Shaping a nanobody against an Afipia DUF2019 protein

The target was a DUF2019 domain-containing protein from Afipia, or possibly one domain of it.

Target sequence: MSRRIELETASVEDLVALFADIAVKQNAALENIRSSEYNRLYGEMEEVAAQLKSREGDQRRALLPLYTHPNPTVRFKAAIATLALAPREARDVLQLIKDRKEYPIAMNASQMLRAVDEGRYIPT

The site was mostly helical, with exposed tyrosines and aliphatic side chains alongside amides and arginines. The binder was a 114-residue nanobody.

Starting sequence: QVQLVESGGGLVQAGGSLRLSCAASGSLSSLDFVGWYRQAPGKQRELVAAIDSDGITDYADSVKGRFTLSRDNAKNTVYLQMNSLKPEDTAVYYCNVNGPLLYWGQGTQVTVSS

Here is the predicted structure of the unmutated complex.
């Protein structure tokens, strides 16, 4: 069965679970310096996020409960994916990752905060 | 795809200087930051210095005041000036681009003799 077909038929709840699973694996790849794995997983996450965005009402909103996930990379990726939908709340998630010094992803959170605040990144 | 080419490594006496270059092929986005990491034998790879697209720098405490990172956005190149080198700075130095995607160079050896 095609991966695209599986995403198109998956429930919003299953897509959110898959999003979190991919982010956990990206965290492990980041910690273990496996850049090709990290980059492949980025593509898979983009597909899941695009599927959620295409659902009526932009179902990326279903990612908001991930803001409190114990894995900081899950919280980071959920915040990035929802910056256009919940800009203040997503920004607060990024700020907290930075303030708690949750490395290595805290570097990415600090950079994204500067990019958003300076207008270098416009969420869509 | 981004490819990273490091240069400038080598053997130098303690107290000496080296300048590392990292040239990125392809376009870097405003979300990318460029960093130098180093890995000594038997140790974990550690961040040395990083610079974002606006030129804001961050340094490891162990290199502050001795190393200077600069960026030429027109050339997609980042430079690490290493002064007052110590034997403890001996490592393979890796250039890294971090953003939506993650890229590493192949590394350049820096050896500081006493």
């Amino acid at each position: 069965m095609s991966r695209r077909i599986e995403l198109e038929t998956a429930s919003v709840e299953d897509l959110v679970a898959l999003f979190a699973d991919i982010a956990v694996k990206q965290n492990a790849a980041l910690e273990n310096i496996r850049s090709s794995e990290y980059n492949r997983l980025y593509g898979e996450m983009e597909e899941v996020a695009a599927q959620l965005k295409s659902r009526e009402g932009d179902q990326r909103r279903a990612l908001l409960p991930l803001y409190t996930h114990p894995n900081p990379t899950v919280r980071f990726k959920a915040a990035i994916a929802t910056l256009a939908l919940a800009p203040r709340e997503a920004r607060d998630v990024l700020q907290l990752i930075k303030d708690r010094k949750e490395y290595p992803i805290a570097m990415n959170a600090s950079q994204m905060l500067r990019a958003v605040d300076e207008g270098r990144y416009i969420p869509t | 795809q981004v490819q990273l080419v490091e240069s400038g490594g080598g053997l130098v006496q303690a107290g000496g200087s080296l300048r590392l270059s990292c040239a990125a092929s392809g376009s870097l986005s405003s979300l990318d930051f460029v960093g130098w990491y180093r890995q000594a034998p038997g140790k974990q790879r550690e961040l040395v210095a990083a610079i974002d697209s606006d030129g804001i720098t961050d340094y490891a405490d162990s290199v502050k005041g001795r190393f200077t990172l600069s960026r030429d956005n027109a050339k997609n190149t980042v430079y690490l000036q290493m002064n007052s080198l110590k034997p403890e700075d001996t490592a393979v130095y890796y250039c890294n681009v971090n953003g939506p995607l993650l890229y590493w160079g192949q590394g350049t050896q820096v050896t500081v003799s006493s």

Numbering runs sequentially along each chain, not by an antibody scheme. All structures and changes in binding described here were computed, not measured. Each step made substitutions in the best design so far, the incumbent.

Step 1. S30Q+D52S+N98A+Y103I altered all three binding loops. Binder S30 had touched target Q111 and R120, D52 had formed a salt bridge with target R114, N98 had hydrogen-bonded to target N108, and Y103 had grazed target N39. One would expect this variant to bind far more weakly than the incumbent. It had no reliable pose, and no single substitution could be blamed.

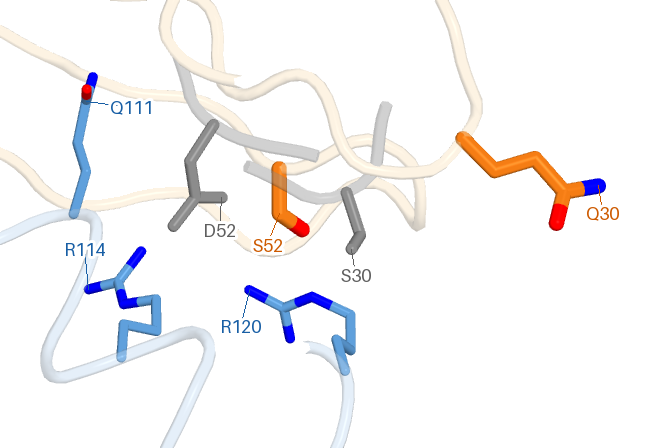
D52S and S30Q near target Q111, R114 and R120, with old side chains gray, new ones orange and target residues blue. Dashes in these pictures mark polar contacts in a single prediction; a bond that most other predictions lack is treated as absent in the text.

Step 2. D52H changed only the CDR2 aspartate paired with target R114. In simulations, the variant bound far less favorably than the incumbent. Its placement was uncertain, but histidine is bulkier and lacks the negative charge, so losing the salt bridge was a plausible cause.

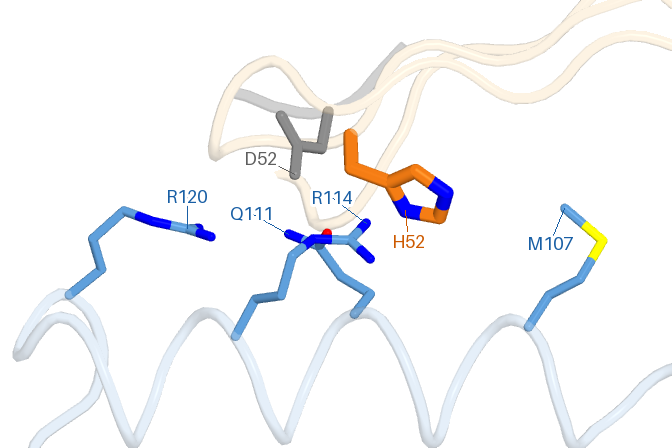
D52H overlaid on the earlier pose, near target M107, Q111, R114 and R120.

Step 3. L31P+F33Q+L101I replaced three hydrophobic residues. L31 had rested on target M112 and Y121, F33 on target M107, N108 and Q111, and L101 on target N39 and Y42. The set yielded a far looser predicted binder, with no dependable structure. Lost nonpolar surface or a proline distorting CDR1 may have contributed.

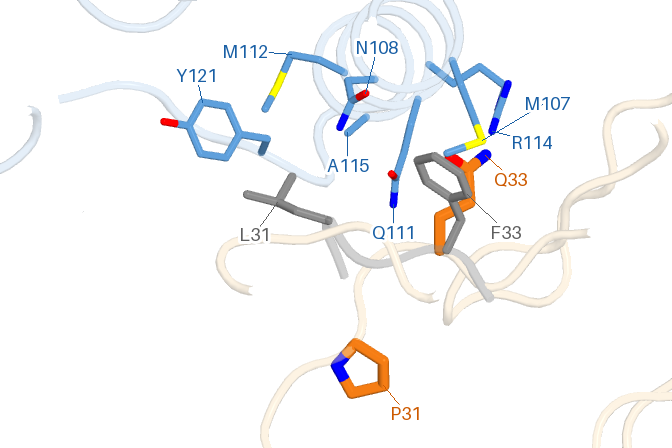
F33Q and L31P near target M107, N108, Q111, M112 and Y121.

Step 4. L101T shortened the CDR3 leucine lying against target N39 and Y42. Much weaker binding would be expected than for the incumbent. No clear pose emerged; threonine, small and polar, probably could not cover the tyrosine ring as leucine had.

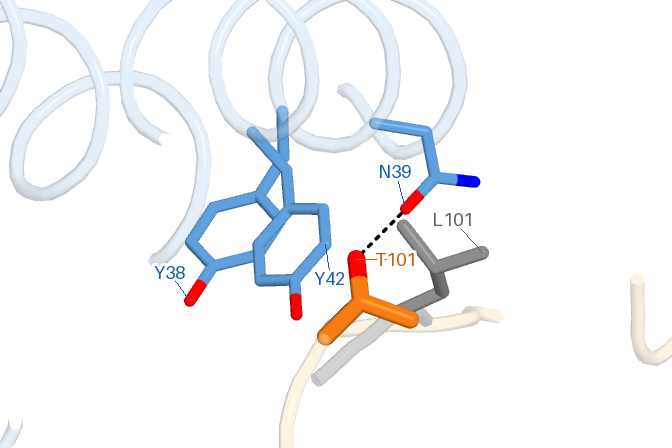
L101T near target Y38, N39 and Y42.

Step 5. S30I+D54K+G99A+Y103N included a charge reversal at D54, the salt-bridge partner of target R120. S30 had contacted target Q111 and R120, G99 had brushed target Y38 and N108, and binder Y103 had brushed target N39. The simulated variant bound far less favorably and could not be placed reliably. Lysine facing arginine suggested repulsion, though the other substitutions could have mattered as much.

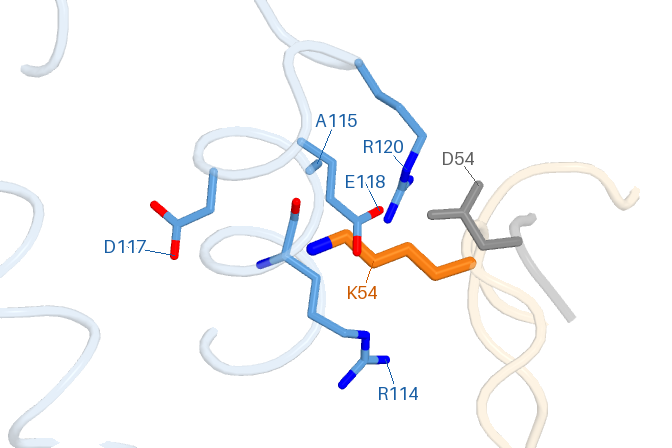
D54K overlaid on the earlier pose, near target R114, E118 and R120.

Step 6. D32P+S53G+D54F+L102I replaced both S53 and D54, the polar partners of target R120. D32 had grazed target Q111, and L102 had met target S35, Y38 and N39. The predicted result was a looser binder. P32 now leaned on target Q111, I102 additionally reached target L30, and F54 lay against target R120, while G53 made no steady contact and binder L31 lost target Y121. The added packing apparently did not repay the lost interactions, which included a salt bridge.

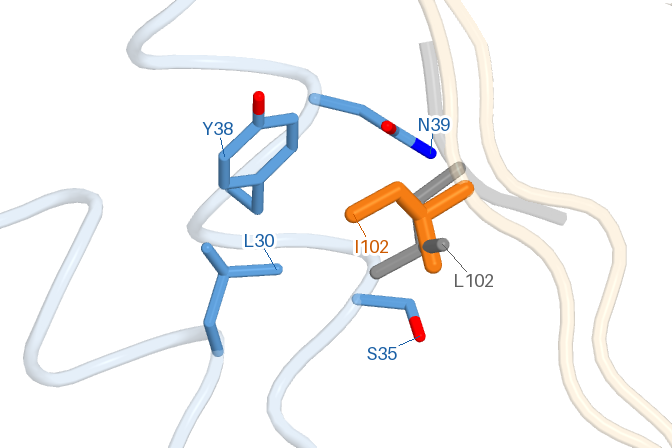
L102I near target L30, S35, Y38 and N39.

Step 7. S30Q+D32H+D52F+P100D changed two CDR1 neighbors of target Q111, the aspartate paired with target R114, and the proline resting on target Y42. One would expect far weaker binding than the incumbent's. No trustworthy pose was found. Losing D52 was a suspect, given step 2, as was putting a charge against the tyrosine.

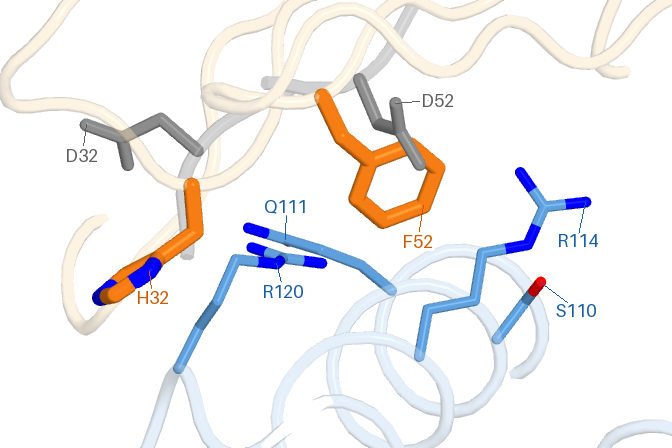
D52F and D32H near target S110, Q111, R114 and R120.

Step 8. G99R put a long, charged side chain on a CDR3 residue that had only skimmed target Y38 and N108. In simulations, binding was far less favorable, and the pose was unresolved. Such slight contacts did not explain the loss; the loop may have needed glycine's small size or backbone freedom.

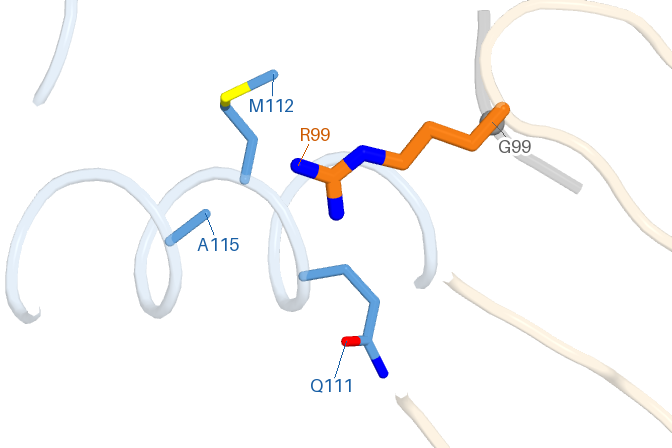
G99R with target Q111, M112 and A115.

Step 9. S30Y+D32P+S53D+L101Y altered two residues beside target Q111, the serine hydrogen-bonded to target R120, and the leucine on target N39 and Y42. Together they gave a far looser computed binder with no credible placement. Crowding by the tyrosines was possible, and any attraction between D53 and target R120 was apparently insufficient.

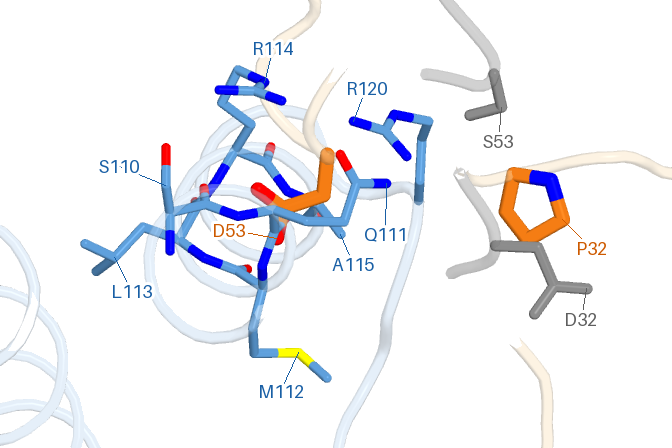
S53D and D32P overlaid on the earlier pose, near target Q111, R114 and R120.

Step 10. G99Y placed an aromatic ring at the glycine near target Y38 and N108. The variant would be expected to bind much more weakly than the incumbent. Its geometry was uncertain, but a neutral side chain faring like arginine pointed to size or backbone shape more than charge.

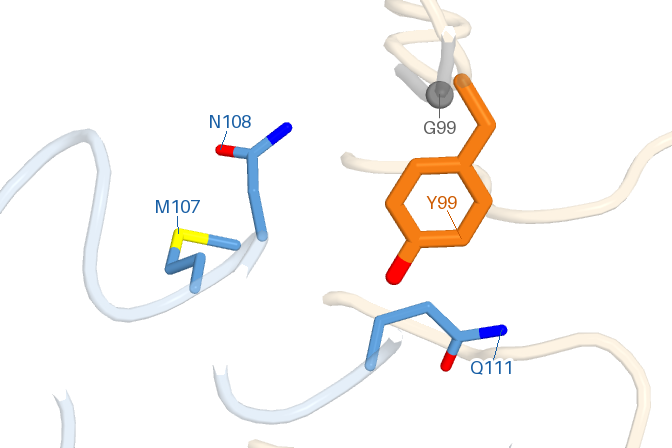
G99Y overlaid on the earlier pose, near target M107, N108 and Q111.

Step 11. L31E+D52S+S53G+G99D replaced the leucine on target M112 and Y121, polar partners of target R114 and R120, and the glycine near target Y38. Simulated binding was far less favorable, without a convincing pose. Changes at binder positions 52 and 99 had each been costly alone, and glutamate in a nonpolar spot may have added a penalty.

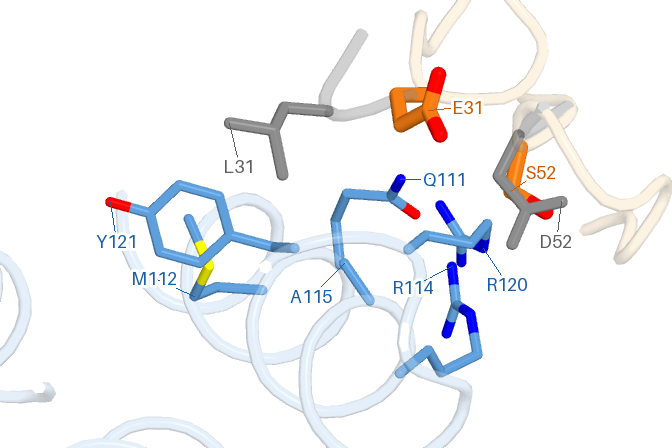
L31E and D52S overlaid on the earlier pose, near target M112, R114 and Y121.

Step 12. S30P+F33V+N98L+L102S changed CDR1 and CDR3. S30 had touched target Q111 and R120; F33, target M107, N108 and Q111; N98, target N108; and L102, target S35, Y38 and N39. This set yielded a far looser predicted binder. With no reliable complex, contacts offered no explanation.

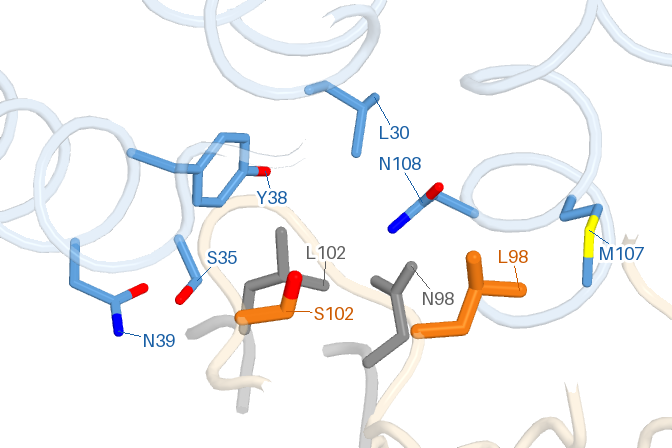
L102S and N98L overlaid on the earlier pose, near target S35, Y38, N39 and N108.

Step 13. L31F+D32S+S53G+N98L enlarged the residue on target M112 and Y121, trimmed those beside target Q111 and R120, and replaced the amide bonded to target N108. One would expect this variant to bind more tightly, and it became the incumbent. F31 kept leucine's partners and added target A115. L98 nestled against target L30, Y38, P104 and N108, with a backbone hydrogen bond to the last. S32 and G53 only grazed target Q111, while binder D54 gained a salt bridge to target R114. Broader hydrophobic coverage probably helped, although no substitution was isolated.

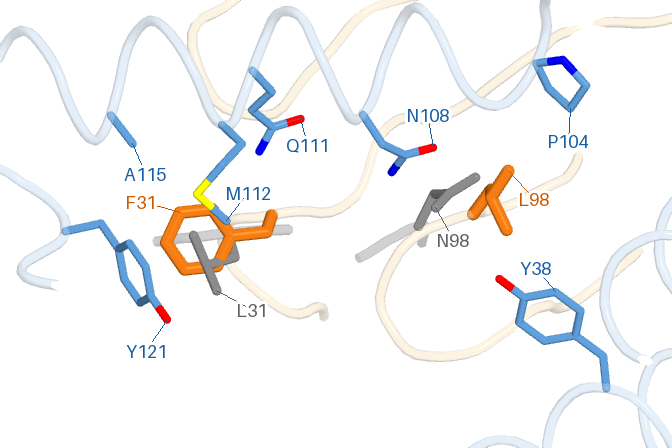
L31F and N98L near target Y38, P104, N108, M112, A115 and Y121.

Step 14. F33L+L98F+L101F+L102W removed the ring lying on target P104, M107 and N108 and made three CDR3 leucines aromatic. Those leucines had covered a patch including target L30, Y38, N39 and Y42. In simulations, the variant bound far less favorably than the new incumbent. F98 retained only target Y38, and L33 merely brushed target Q111, whereas F101 and W102 kept most of the earlier contacts. Binder F31 also lost target M112. The larger rings may have prevented close seating.

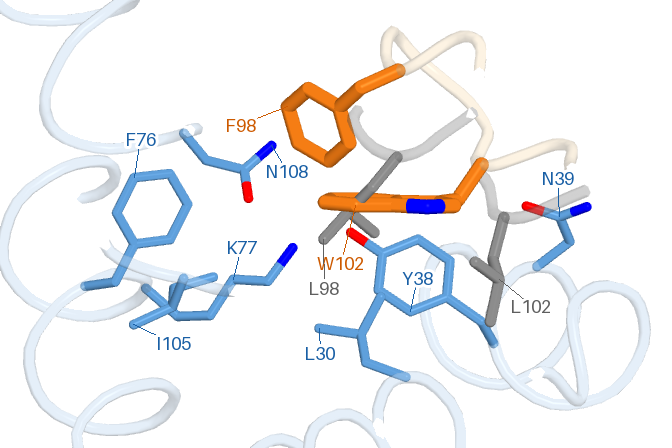
L102W and L98F near target L30, Y38, N39 and N108.

Step 15. S30P+V34T+L102S changed a serine with a backbone hydrogen bond to target Q111, a valine without steady target contact, and the leucine on target L30, S35 and Y38. The set yielded a tighter predicted binder and was carried forward. P30 kept the backbone bond, and T34 stayed off the interface. S102 gave up target L30 but preserved the other packing and a backbone bond to target N39. Binder G99 gained a backbone bond to target Y38, while L98 stopped packing against target N108. A subtle loop adjustment was plausible, but the contacts did not clearly explain the gain.

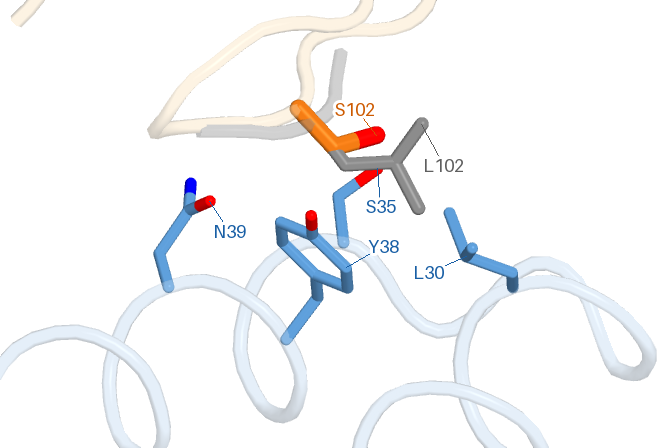
L102S near target L30, S35, Y38 and N39.

Step 16. Y103Q replaced a binder tyrosine in only glancing contact with target S35 and N39. Far weaker binding would be expected than for the incumbent, and no dependable pose remained. The old contacts did not account for this; perhaps the ring supported CDR3 itself.

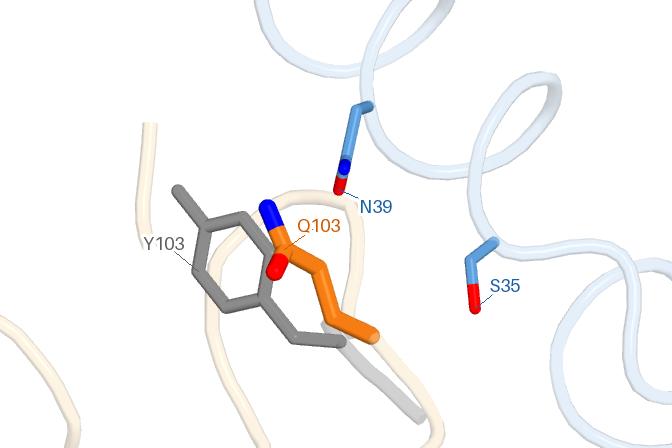
Binder Y103Q overlaid on the earlier pose, near target S35 and N39.

Step 17. F33V shrank the CDR1 residue lying on target P104, M107 and N108. The simulated variant bound more favorably and became the incumbent. V33 kept target M107 and N108. Binder D52 gained packing on target M107, and framework R45 bonded to the backbone of target E31. Backbone bonding to target Q111 passed from binder P30 and S32 to F31, which lost target M112. A compact, branched side chain probably let the neighboring residues settle differently.

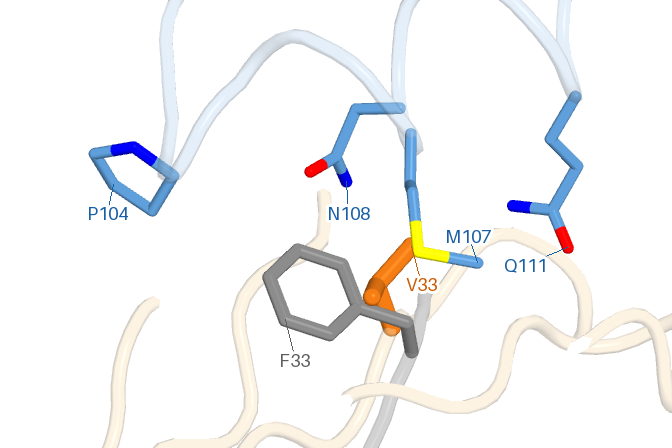
F33V near target P104, M107, N108 and Q111.

The best design overall came from step 17 and was predicted to bind far better than the start. It carried S30P+L31F+D32S+F33V+V34T+S53G+N98L+L102S.

Final sequence: QVQLVESGGGLVQAGGSLRLSCAASGSLSPFSVTGWYRQAPGKQRELVAAIDGDGITDYADSVKGRFTLSRDNAKNTVYLQMNSLKPEDTAVYYCNVLGPLSYWGQGTQVTVSS

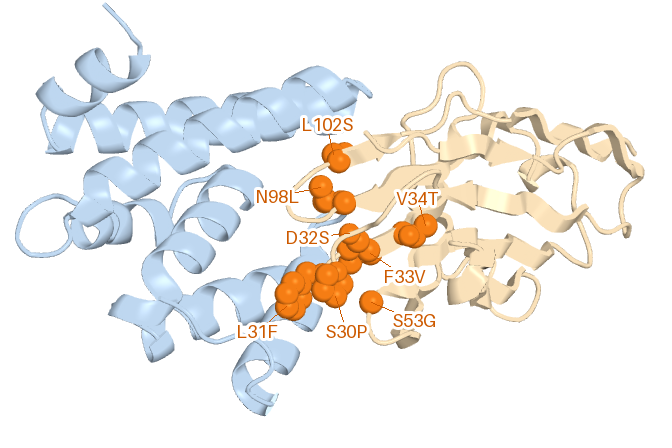
The final complex, with the target pale blue, the binder pale orange and side chains differing from the start as orange spheres.

All four substitutions from step 12 ended up in this design. They fared badly on the starting sequence but well alongside L31F+D32S+V34T+S53G, so their predicted value depended on context.

The predictions favored hydrophobic side chains sized to their patches: binder F31 on target A115 and Y121, V33 on target M107, L98 among target L30, Y38, P104 and I105, and P100 and L101 on target Y42. They also favored acidic binder D52 and D54 facing the target's R114 and R120. A small serine sufficed at binder position 102, where the hydrogen bond to target N39 used the backbone. The framework extended the interface, with binder R45, Y94 and W104 around target I33.

The predictions argued against giving up the binder's charge at position 52, putting large residues at G99, exchanging its L101 or Y103 for smaller polar residues, or adding several aromatic rings to CDR3 at once, though that last change was tried only together with F33L.